# Fitting a nanobody to a DUF1775 domain-containing protein

A proline, flanked by a glutamate and a glycine, marks one side of this site on the DUF1775 domain-containing protein from Tianweitania sediminis. On the other side, an acidic loop runs into a short helix.

Target sequence: MLKLAAAAAMTAALMGQALAHVSIEPAEAPAESTYKGVLKVGHGCEGAATTSIRVQIPEGVIAVKPMPKAGWELSTKVESYSEPVRYYDQSLTEGVREIAWTGGKLPDDWYDEFVFRARLPKAEPGTVIRFPVVQDCEATTVRWIEVPAEGQDSHDLKEPAPEVTITPAAPHHH

Starting nanobody (VHH): EVQLVESGGGVVQPGGSLRLSCVASRIAFERATFAWYRQTPGNQRDWLATILKNGRTFYADSVKGRFTVSRDNAKNTVYLQMNSLRPEDTALYYCRDLNSDYWGQGTLVTVSS

Folding the sequences together gives this model.
């Protein structure tokens, strides 16, 4: 019984590798809050080391500041917003829409995090914000970019985009 | 793949109560987030309440304290308990599966003397 349970646990762990997605935490956050987005990378691509993480910042997520990472080169792409967005006393018309950490080496057996700060949009509680990620490895690329079609459950996707569920905005304290 | 069927709507007097049901035809109901909305003619659908997969709930100010959303994962059902109903609560009520972005067809609630 105990040895069979250990074998079952080992089998479950191997099956779980197919579900170890690049994800983001916190998985829930208040509308219009300052958000510390932590991209979690738990393994490489088919055993190969991760050399690049690129994340797309969705429309409505603003004031983006990526965190530098030792051993990686950090770059951003700035693009125009479709509509001006109010941020404190400013009306922002453009901002960071892509962050890339490149030129590093994260072995498959190791875990690491890639971090940025941003302000989340106004949205109804339960709205899902998605952050598509492209993970480059030494030999292959995994694209965590899938979004469910109407009627499709996001939990059934093989390579889903990392998601954050919006919760109610905190009361304004100004 | 996902179908939502609301029921329990009807005519009720002001101050009355009504319980709406939303039966979801889907796999892994317990991993989904659901919300209730309502719509009056000529207006956008208004968000009322959300129940997350972990059971946490959120309410619009207009219904907080009067409406309660709940779920029964064993029955694949989401409920909206509506108390202290007012004429302005008259509307077509929808449930929505936020994971699949599917809507039900709606159930009509009329609050009238």
């Amino acid at each position: 019984m105990l040895k069979l349970a250990a074998a079952a646990a080992m089998t479950a762990a191997l099956m779980g590798q197919a579900l170890a997605h690049v994800s983001i935490e916190p998985a829930e956050a208040p509308a219009e809050s300052t958000y510390k987005g932590v991209l979690k990378v738990g393994h490489g691509c088919e055993g190969a080391a991760t050399t690049s993480i690129r994340v797309q910042i969705p429309e409505g997520v603003i004031a983006v500041k990526p965190m530098p990472k030792a051993g990686w080169e950090l770059s951003t792409k700035v693009e125009s917003y479709s509509e001006p967005v109010r941020y404190y006393d400013q009306s922002l018309t453009e901002g960071v829409r892509e962050i890339a950490w490149t030129g590093g080496k994260l072995p498959d057996d190791w875990y690491d995090e890639f971090v940025f700060r941003a302000r989340l949009p106004k949205a109804e509680p339960g709205t899902v914000i998605r952050f598509p990620v492209v993970q480059d490895c030494e030999a292959t690329t995994v694209r965590w970019i899938e979004v469910p079609a109407e009627g499709q459950d996001s939990h059934d996707l093989k390579e889903p985009a990392p998601e954050v569920t919006i919760t109610p905005a905190a009361p304004h304290h100004h | 793949e996902v179908q939502l069927v609301e029921s329990g709507g009807g005519v009720v007097q002001p101050g009355g109560s009504l319980r709406l049901s939303c039966v979801a035809s889907r796999i892994a109901f317990e991993r989904a987030t659901f919300a209730w909305y309502r719509q009056t003619p000529g207006n956008q659908r208004d968000w009322l309440a959300t129940i997350l997969k972990n059971g946490r709930t959120f309410y619009a100010d207009s219904v907080k304290g009067r409406f309660t959303v709940s779920r029964d994962n064993a029955k694949n059902t989401v409920y909206l308990q509506m108390n202290s109903l007012r004429p302005e609560d008259t509307a077509l009520y929808y449930c929505r599966d936020l994971n699949s972005d599917y809507w039900g067809q709606g159930t009509l609630v009329t609050v009238s003397s």

Residues are numbered sequentially along each chain, with no antibody scheme applied. Every structure, gain, loss and tie described here was computed rather than measured.

In the starting model, the binder's Y37, W47, T50 and F58 gathered around target E124 and P125, while its R56 paired with target E28. CDR1 arginines met the target's aspartates, and CDR3 lay against target G126, E150 and G151. Each candidate was made from the best design so far, called the parent, and compared with it.

## 1. R26M + L98D

R26M + L98D ranked far worse than the starting design. In CDR1, R26 had formed a salt bridge with target D153, and in CDR3, L98 had rested on target G126. The candidate had no reliable pose. Removing a positive charge and adding a negative one could both be costly beside an acidic surface, but their effects could not be separated. Neither was kept.

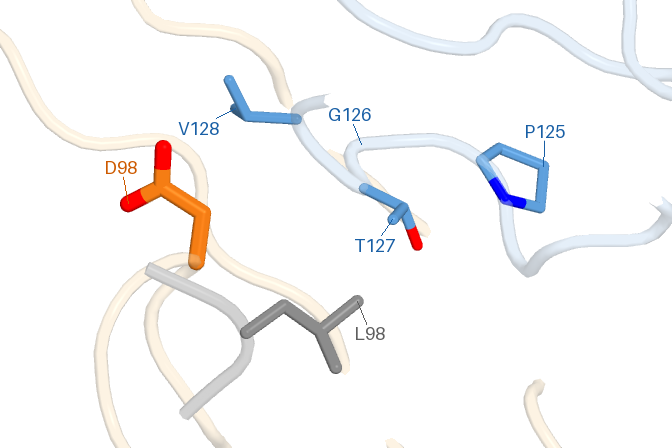
L98D near target P125 to V128, with the old side chain in gray, the new one in orange and the target's residues in blue. These views use one predicted model apiece and draw its polar contacts as dashes; only those that persist from model to model count as bonds in the text.

## 2. S100M

With S100M, predicted affinity was higher. The CDR3 serine had lain against target G151, whereas methionine packed against E150. Its longer, flexible side chain may have made use of the nonpolar stem of that glutamate. This became the parent.

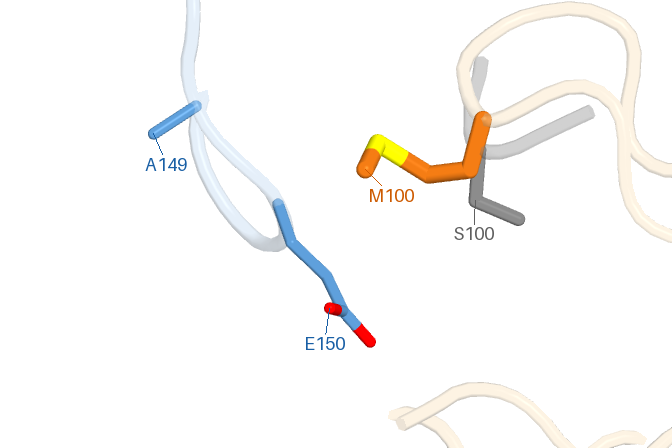
S100M beside target A149 and E150, with the old binder laid onto the new pose.

## 3. L98H + M100G

The pair L98H + M100G underperformed in silico. Histidine preserved the contact with target G126 and added a hydrogen bond to the backbone of P125. Glycine, having no side chain, gave up the packing against target E150. That loss, or extra flexibility in CDR3, may have outweighed the new bond, though histidine itself could have been at fault. Both changes were dropped.

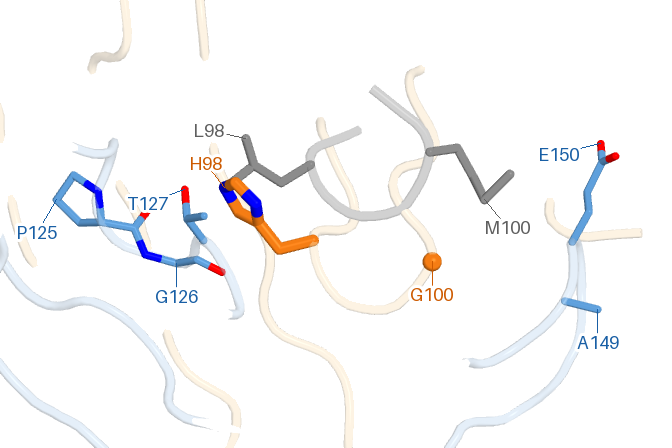
L98H + M100G with target P125 to T127, A149 and E150.

## 4. L98M

L98M was predicted to strengthen binding greatly. Methionine sat on target G126 just as leucine had, but the pose shifted. Binder R31 gained a hydrogen bond and packing with target H155, and the backbone of binder N99 bonded to target R130. In exchange, R31 let go of target D153 and D156, and binder A28 left target G151.

Glycine leaves the backbone exposed, and an unbranched side chain plausibly settled against it more easily, letting the whole nanobody reseat. The change was carried forward.

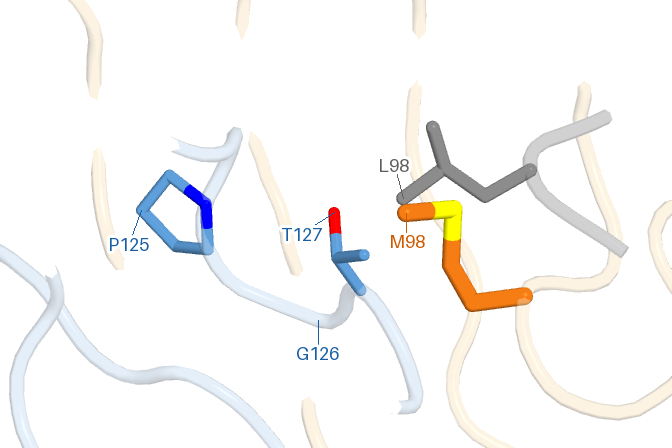
L98M against target P125, G126 and T127.

## 5. A28T

Predicted affinity was essentially unchanged by A28T. This CDR1 position packed against target H155 as either alanine or threonine, so there appeared to be room for a slightly larger residue. Binder R31 lost its contacts with H155 at no evident net cost. The parent stayed.

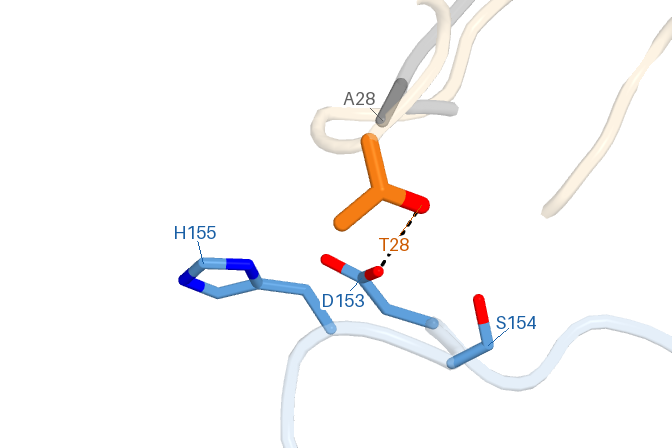
A28T next to target D153, S154 and H155.

## 6. L52Q

L52Q was predicted to be harmful. The CDR2 leucine had only grazed target E28, G126 and T165, and glutamine formed a hydrogen bond with E28. Elsewhere, binder R31 traded its bond to target H155 for a salt bridge with D153. Binder V2 reached target E150, while binder M100 and Y102 lost packing on the acidic loop.

An amide has to shed water to make a hydrogen bond, so this one may have earned too little to offset the rearrangement. Leucine was retained.

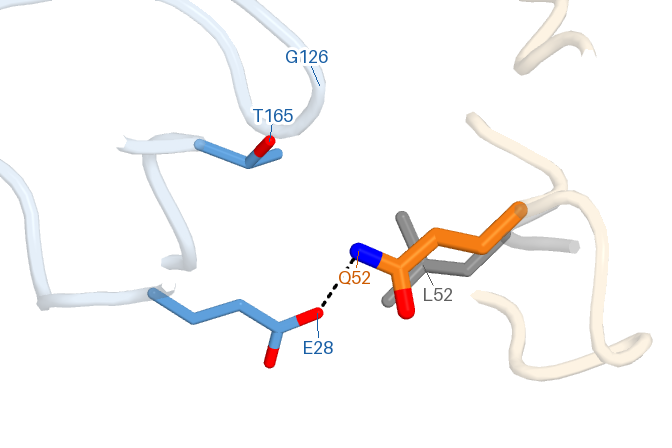
L52Q among target E28, G126 and T165.

## 7. Y102S

Y102S ranked level with the parent. The tyrosine at the end of CDR3 had leaned on target E150, and serine found no lasting partner. Binder M100 moved from target Q152 toward A149, and binder R31 lost its bond to target H155. The aromatic ring seemed dispensable, but with nothing gained, the change was not adopted.

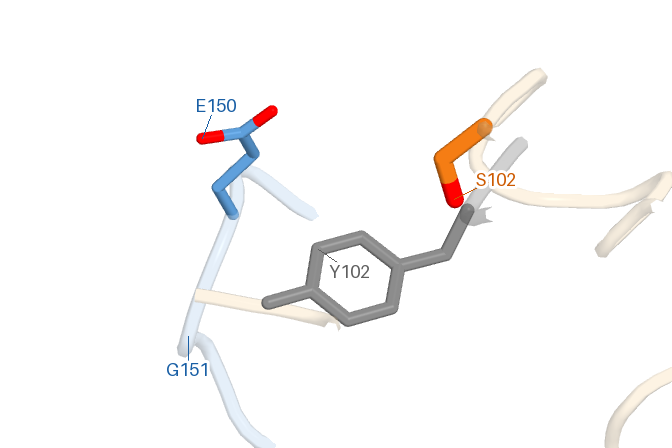
Y102S near target E150 and G151.

## 8. R31W + R96G

Predicted affinity fell sharply with R31W + R96G. R31 had packed and hydrogen-bonded with target H155, while R96, at the base of CDR3, had only brushed target E124. No dependable pose emerged for the candidate. Losing both positive charges probably suited this acidic site poorly, although tryptophan's bulk or glycine's flexibility could also have contributed. The pair was discarded.

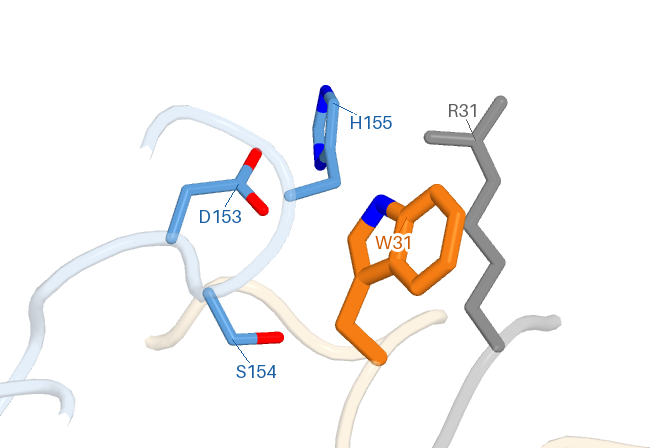
R31W by target D153, S154 and H155.

## 9. F58I + R96K

F58I + R96K ranked much worse. In CDR2, F58 had spanned target P125, T167 and P168, and isoleucine reached only the prolines. Lysine kept the charge at position 96 but made no stable contact. Aromatic rings stack well on proline, and arginine offers more reach and hydrogen-bond donors than lysine, so either conservative-looking swap might have mattered. The parent was unchanged.

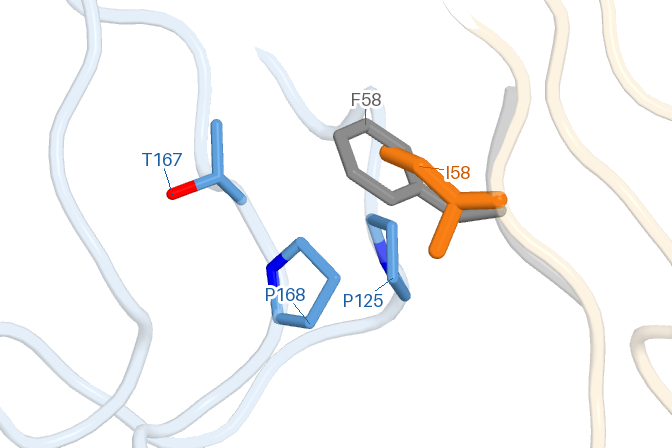
F58I facing target P125, T167 and P168.

## 10. F58Y + M100T

Together, F58Y + M100T were predicted to be harmless, though no better than the parent. Tyrosine reproduced the packing against target P125, T167 and P168, consistent with a preference for a ring there. Threonine touched target P148 in place of methionine's contacts with G151, Q152 and D153, and binder V2 gained a backbone-to-backbone hydrogen bond with target G151. Neither change went forward.

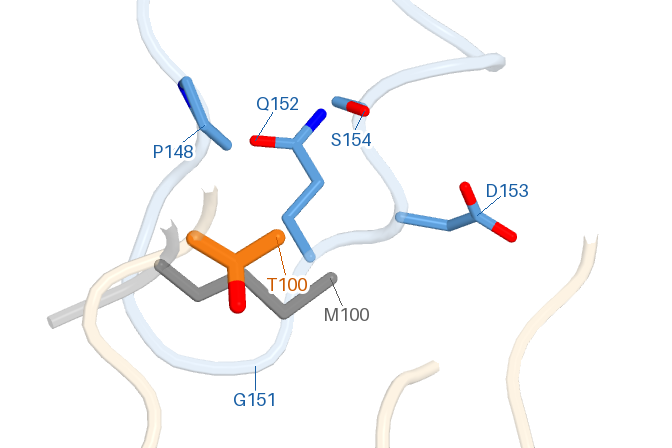
M100T with target P148 and G151 to S154.

## 11. M98F

M98F underperformed badly in silico. Phenylalanine touched target P125 and T127 as well as G126, but the pose moved. The bonds from binder N99 to target R130 and from binder R31 to target H155 disappeared, and binder M100 slid from target Q152 to E150. The rigid ring probably pushed the nanobody out of the seating that methionine allowed, so broader local contact came at the expense of overall fit. Methionine stayed.

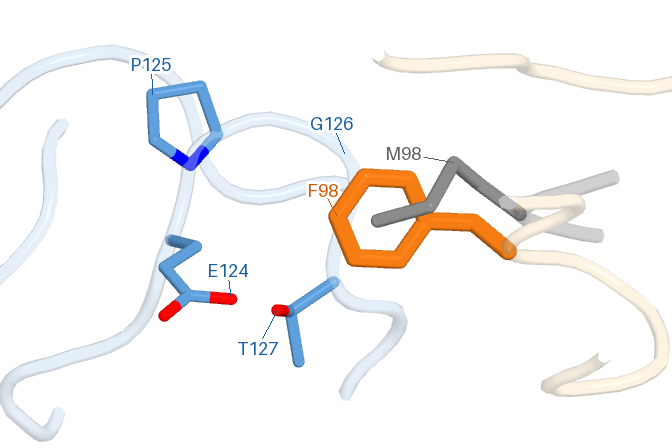
M98F over target E124 to T127.

## 12. T50I + F58L

T50I + F58L was predicted to weaken binding severely. T50 in CDR2 had packed against target P125 and hydrogen-bonded to its backbone, with F58 covering the same proline. The candidate could not be placed with confidence. Isoleucine lacks the hydroxyl and leucine lacks the ring, so both changes plausibly loosened the hold on P125. They were set aside.

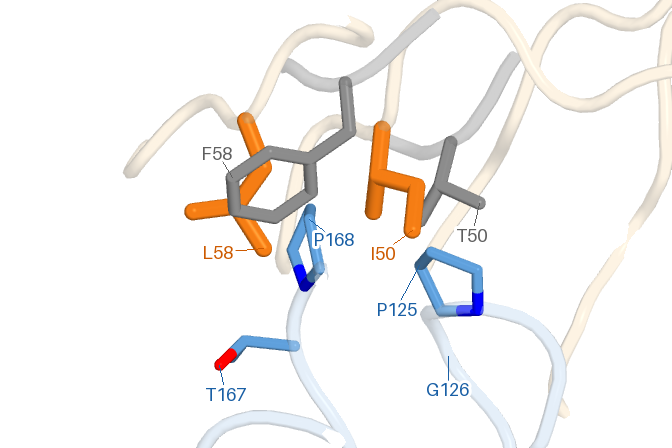
T50I + F58L around target P125, G126, T167 and P168.

## 13. L52M + M100S

L52M + M100S outperformed the parent in silico. Methionine at 52 packed against target T165, which leucine had hardly reached. Serine at 100 replaced contacts along target G151 to D153 with packing on E150 and a hydrogen bond to the G151 backbone. Binder R31 also gained a salt bridge with target D153.

Position 100 was thus back to its original residue. Its preference may have depended on the pose, which had shifted since candidate 2, or M52 may have supplied the gain. Both changes entered the parent.

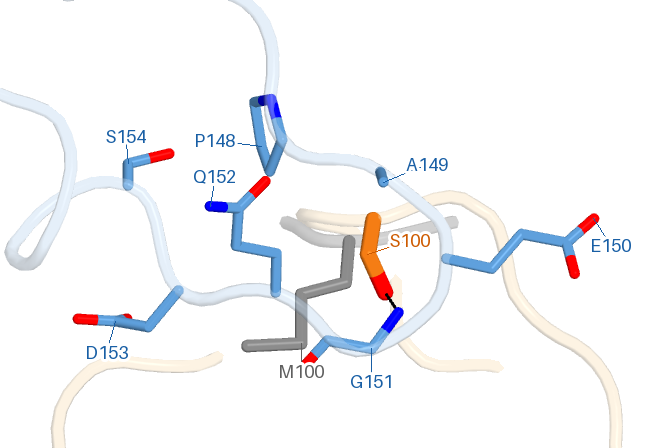
M100S alongside target P148 to S154.

## 14. T50N

With T50N, predicted affinity was much lower. Asparagine retained both the packing on target P125 and the hydrogen bond to its backbone, so the local contacts did not explain the drop. Farther away, binder S100 lost its hold on target E150 and G151. Threonine's compact, branched shape may have helped position the rest of the interface, and it was kept.

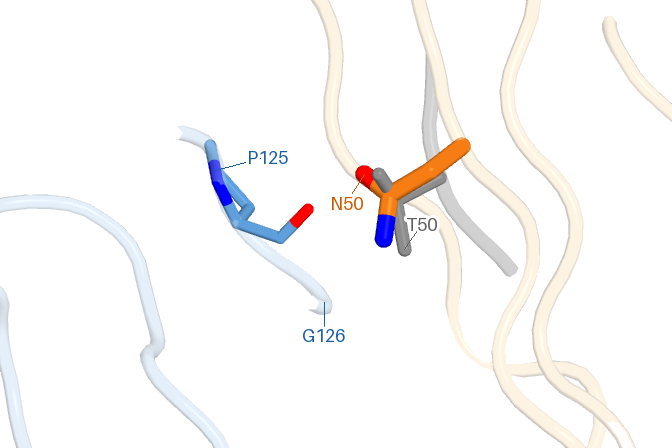
T50N at target P125 and G126.

## 15. A32K + N99M

A32K + N99M was predicted to be helpful. In CDR1, A32 had made no consistent contact, whereas lysine hydrogen-bonded to the backbone of target G151 and Q152 and packed against D153. In CDR3, M99 preserved the backbone bond to target R130 and added packing on D153 and S154. Binder I27, A28 and S100 also picked up contacts with target G151, D153 and P148, respectively.

Lysine's amino group suits exposed carbonyls in an acidic loop, and methionine offers adaptable nonpolar surface. Either or both could have produced the gain, and the pair was carried forward.

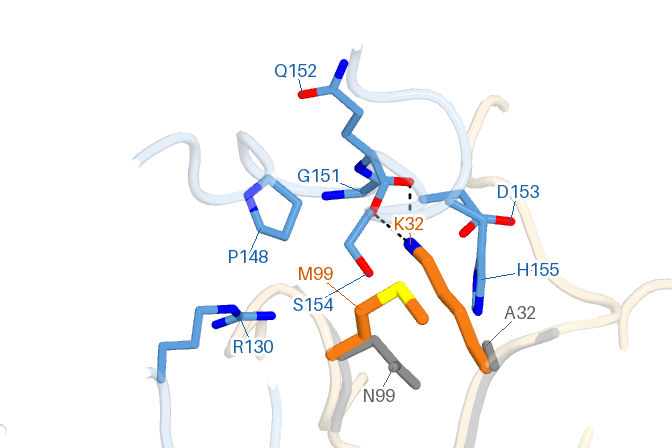
A32K + N99M with target R130, P148 and G151 to H155.

## 16. D97E

D97E ranked worse. The CDR3 aspartate had made only marginal contact with target G151, and glutamate made none that persisted. Binder K32 lost its bond to the G151 backbone, and binder I27 and A28 came off the same loop, although binder V2 and Y102 gained contacts with target E150. The longer acid may have disturbed the placement of CDR1. Aspartate remained.

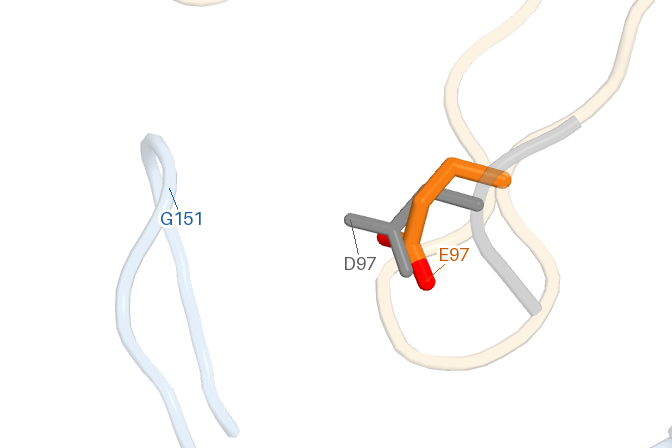
D97E near target G151.

## 17. R96S

R96S was predicted to be very harmful. In this parent, R96 formed a salt bridge with target E124, which serine could not replace. Binder M99 gained packing on target P148 but lost its bond to R130, and binder A28 and K32 lost contacts with the acidic loop. This lone change supported a real role for the arginine in the model, in keeping with the earlier pairs containing glycine or lysine there. It was not adopted.

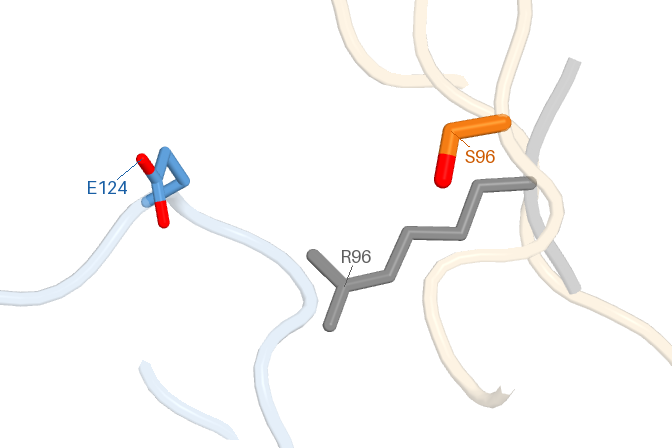
R96S opposite target E124.

## The resulting design

Candidate 15 was the best overall. It differed from the start by A32K + L52M + L98M + N99M, ranked far better than that design and had a confidently predicted interface.

Final sequence: EVQLVESGGGVVQPGGSLRLSCVASRIAFERKTFAWYRQTPGNQRDWLATIMKNGRTFYADSVKGRFTVSRDNAKNTVYLQMNSLRPEDTALYYCRDMMSDYWGQGTLVTVSS

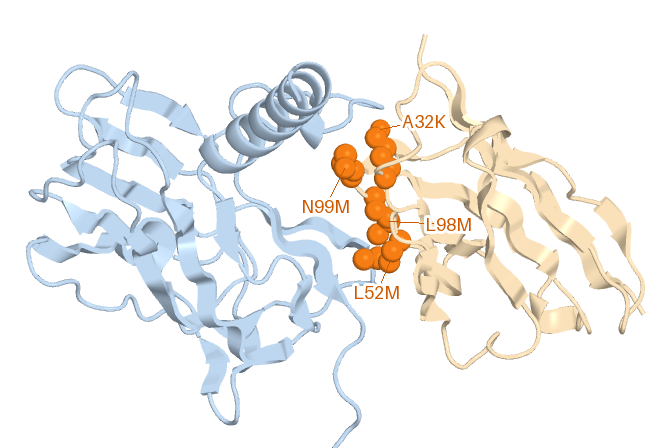
The whole final complex, with the target in pale blue, the binder in pale orange and side chains that differ from the start as orange spheres.

## What the predictions favor

Around target E124 to G126, the predictions favored a precise fit: threonine at binder position 50, an aromatic ring at 58, arginine at 96 and flexible methionine at 98. Binder Y37, W47 and R56 also contacted the target, but were never varied.

Along target E150 to D156, the favored design offered positive charge from binder R31 and K32, packing from M99 and a backbone-directed hydrogen bond from S100, while M52 reached across to target T165. Support for these residues came from paired changes. Binder positions 28 and 102 tolerated the substitutions tried, and 100 accepted several side chains.

The changes to avoid, by these predictions, were removing the arginine at 96, putting phenylalanine at 98, placing an amide at 50 or 52 and lengthening the acid at 97. An extra hydrogen bond or wider packing at one position was no assurance of better predicted binding when contacts were lost elsewhere.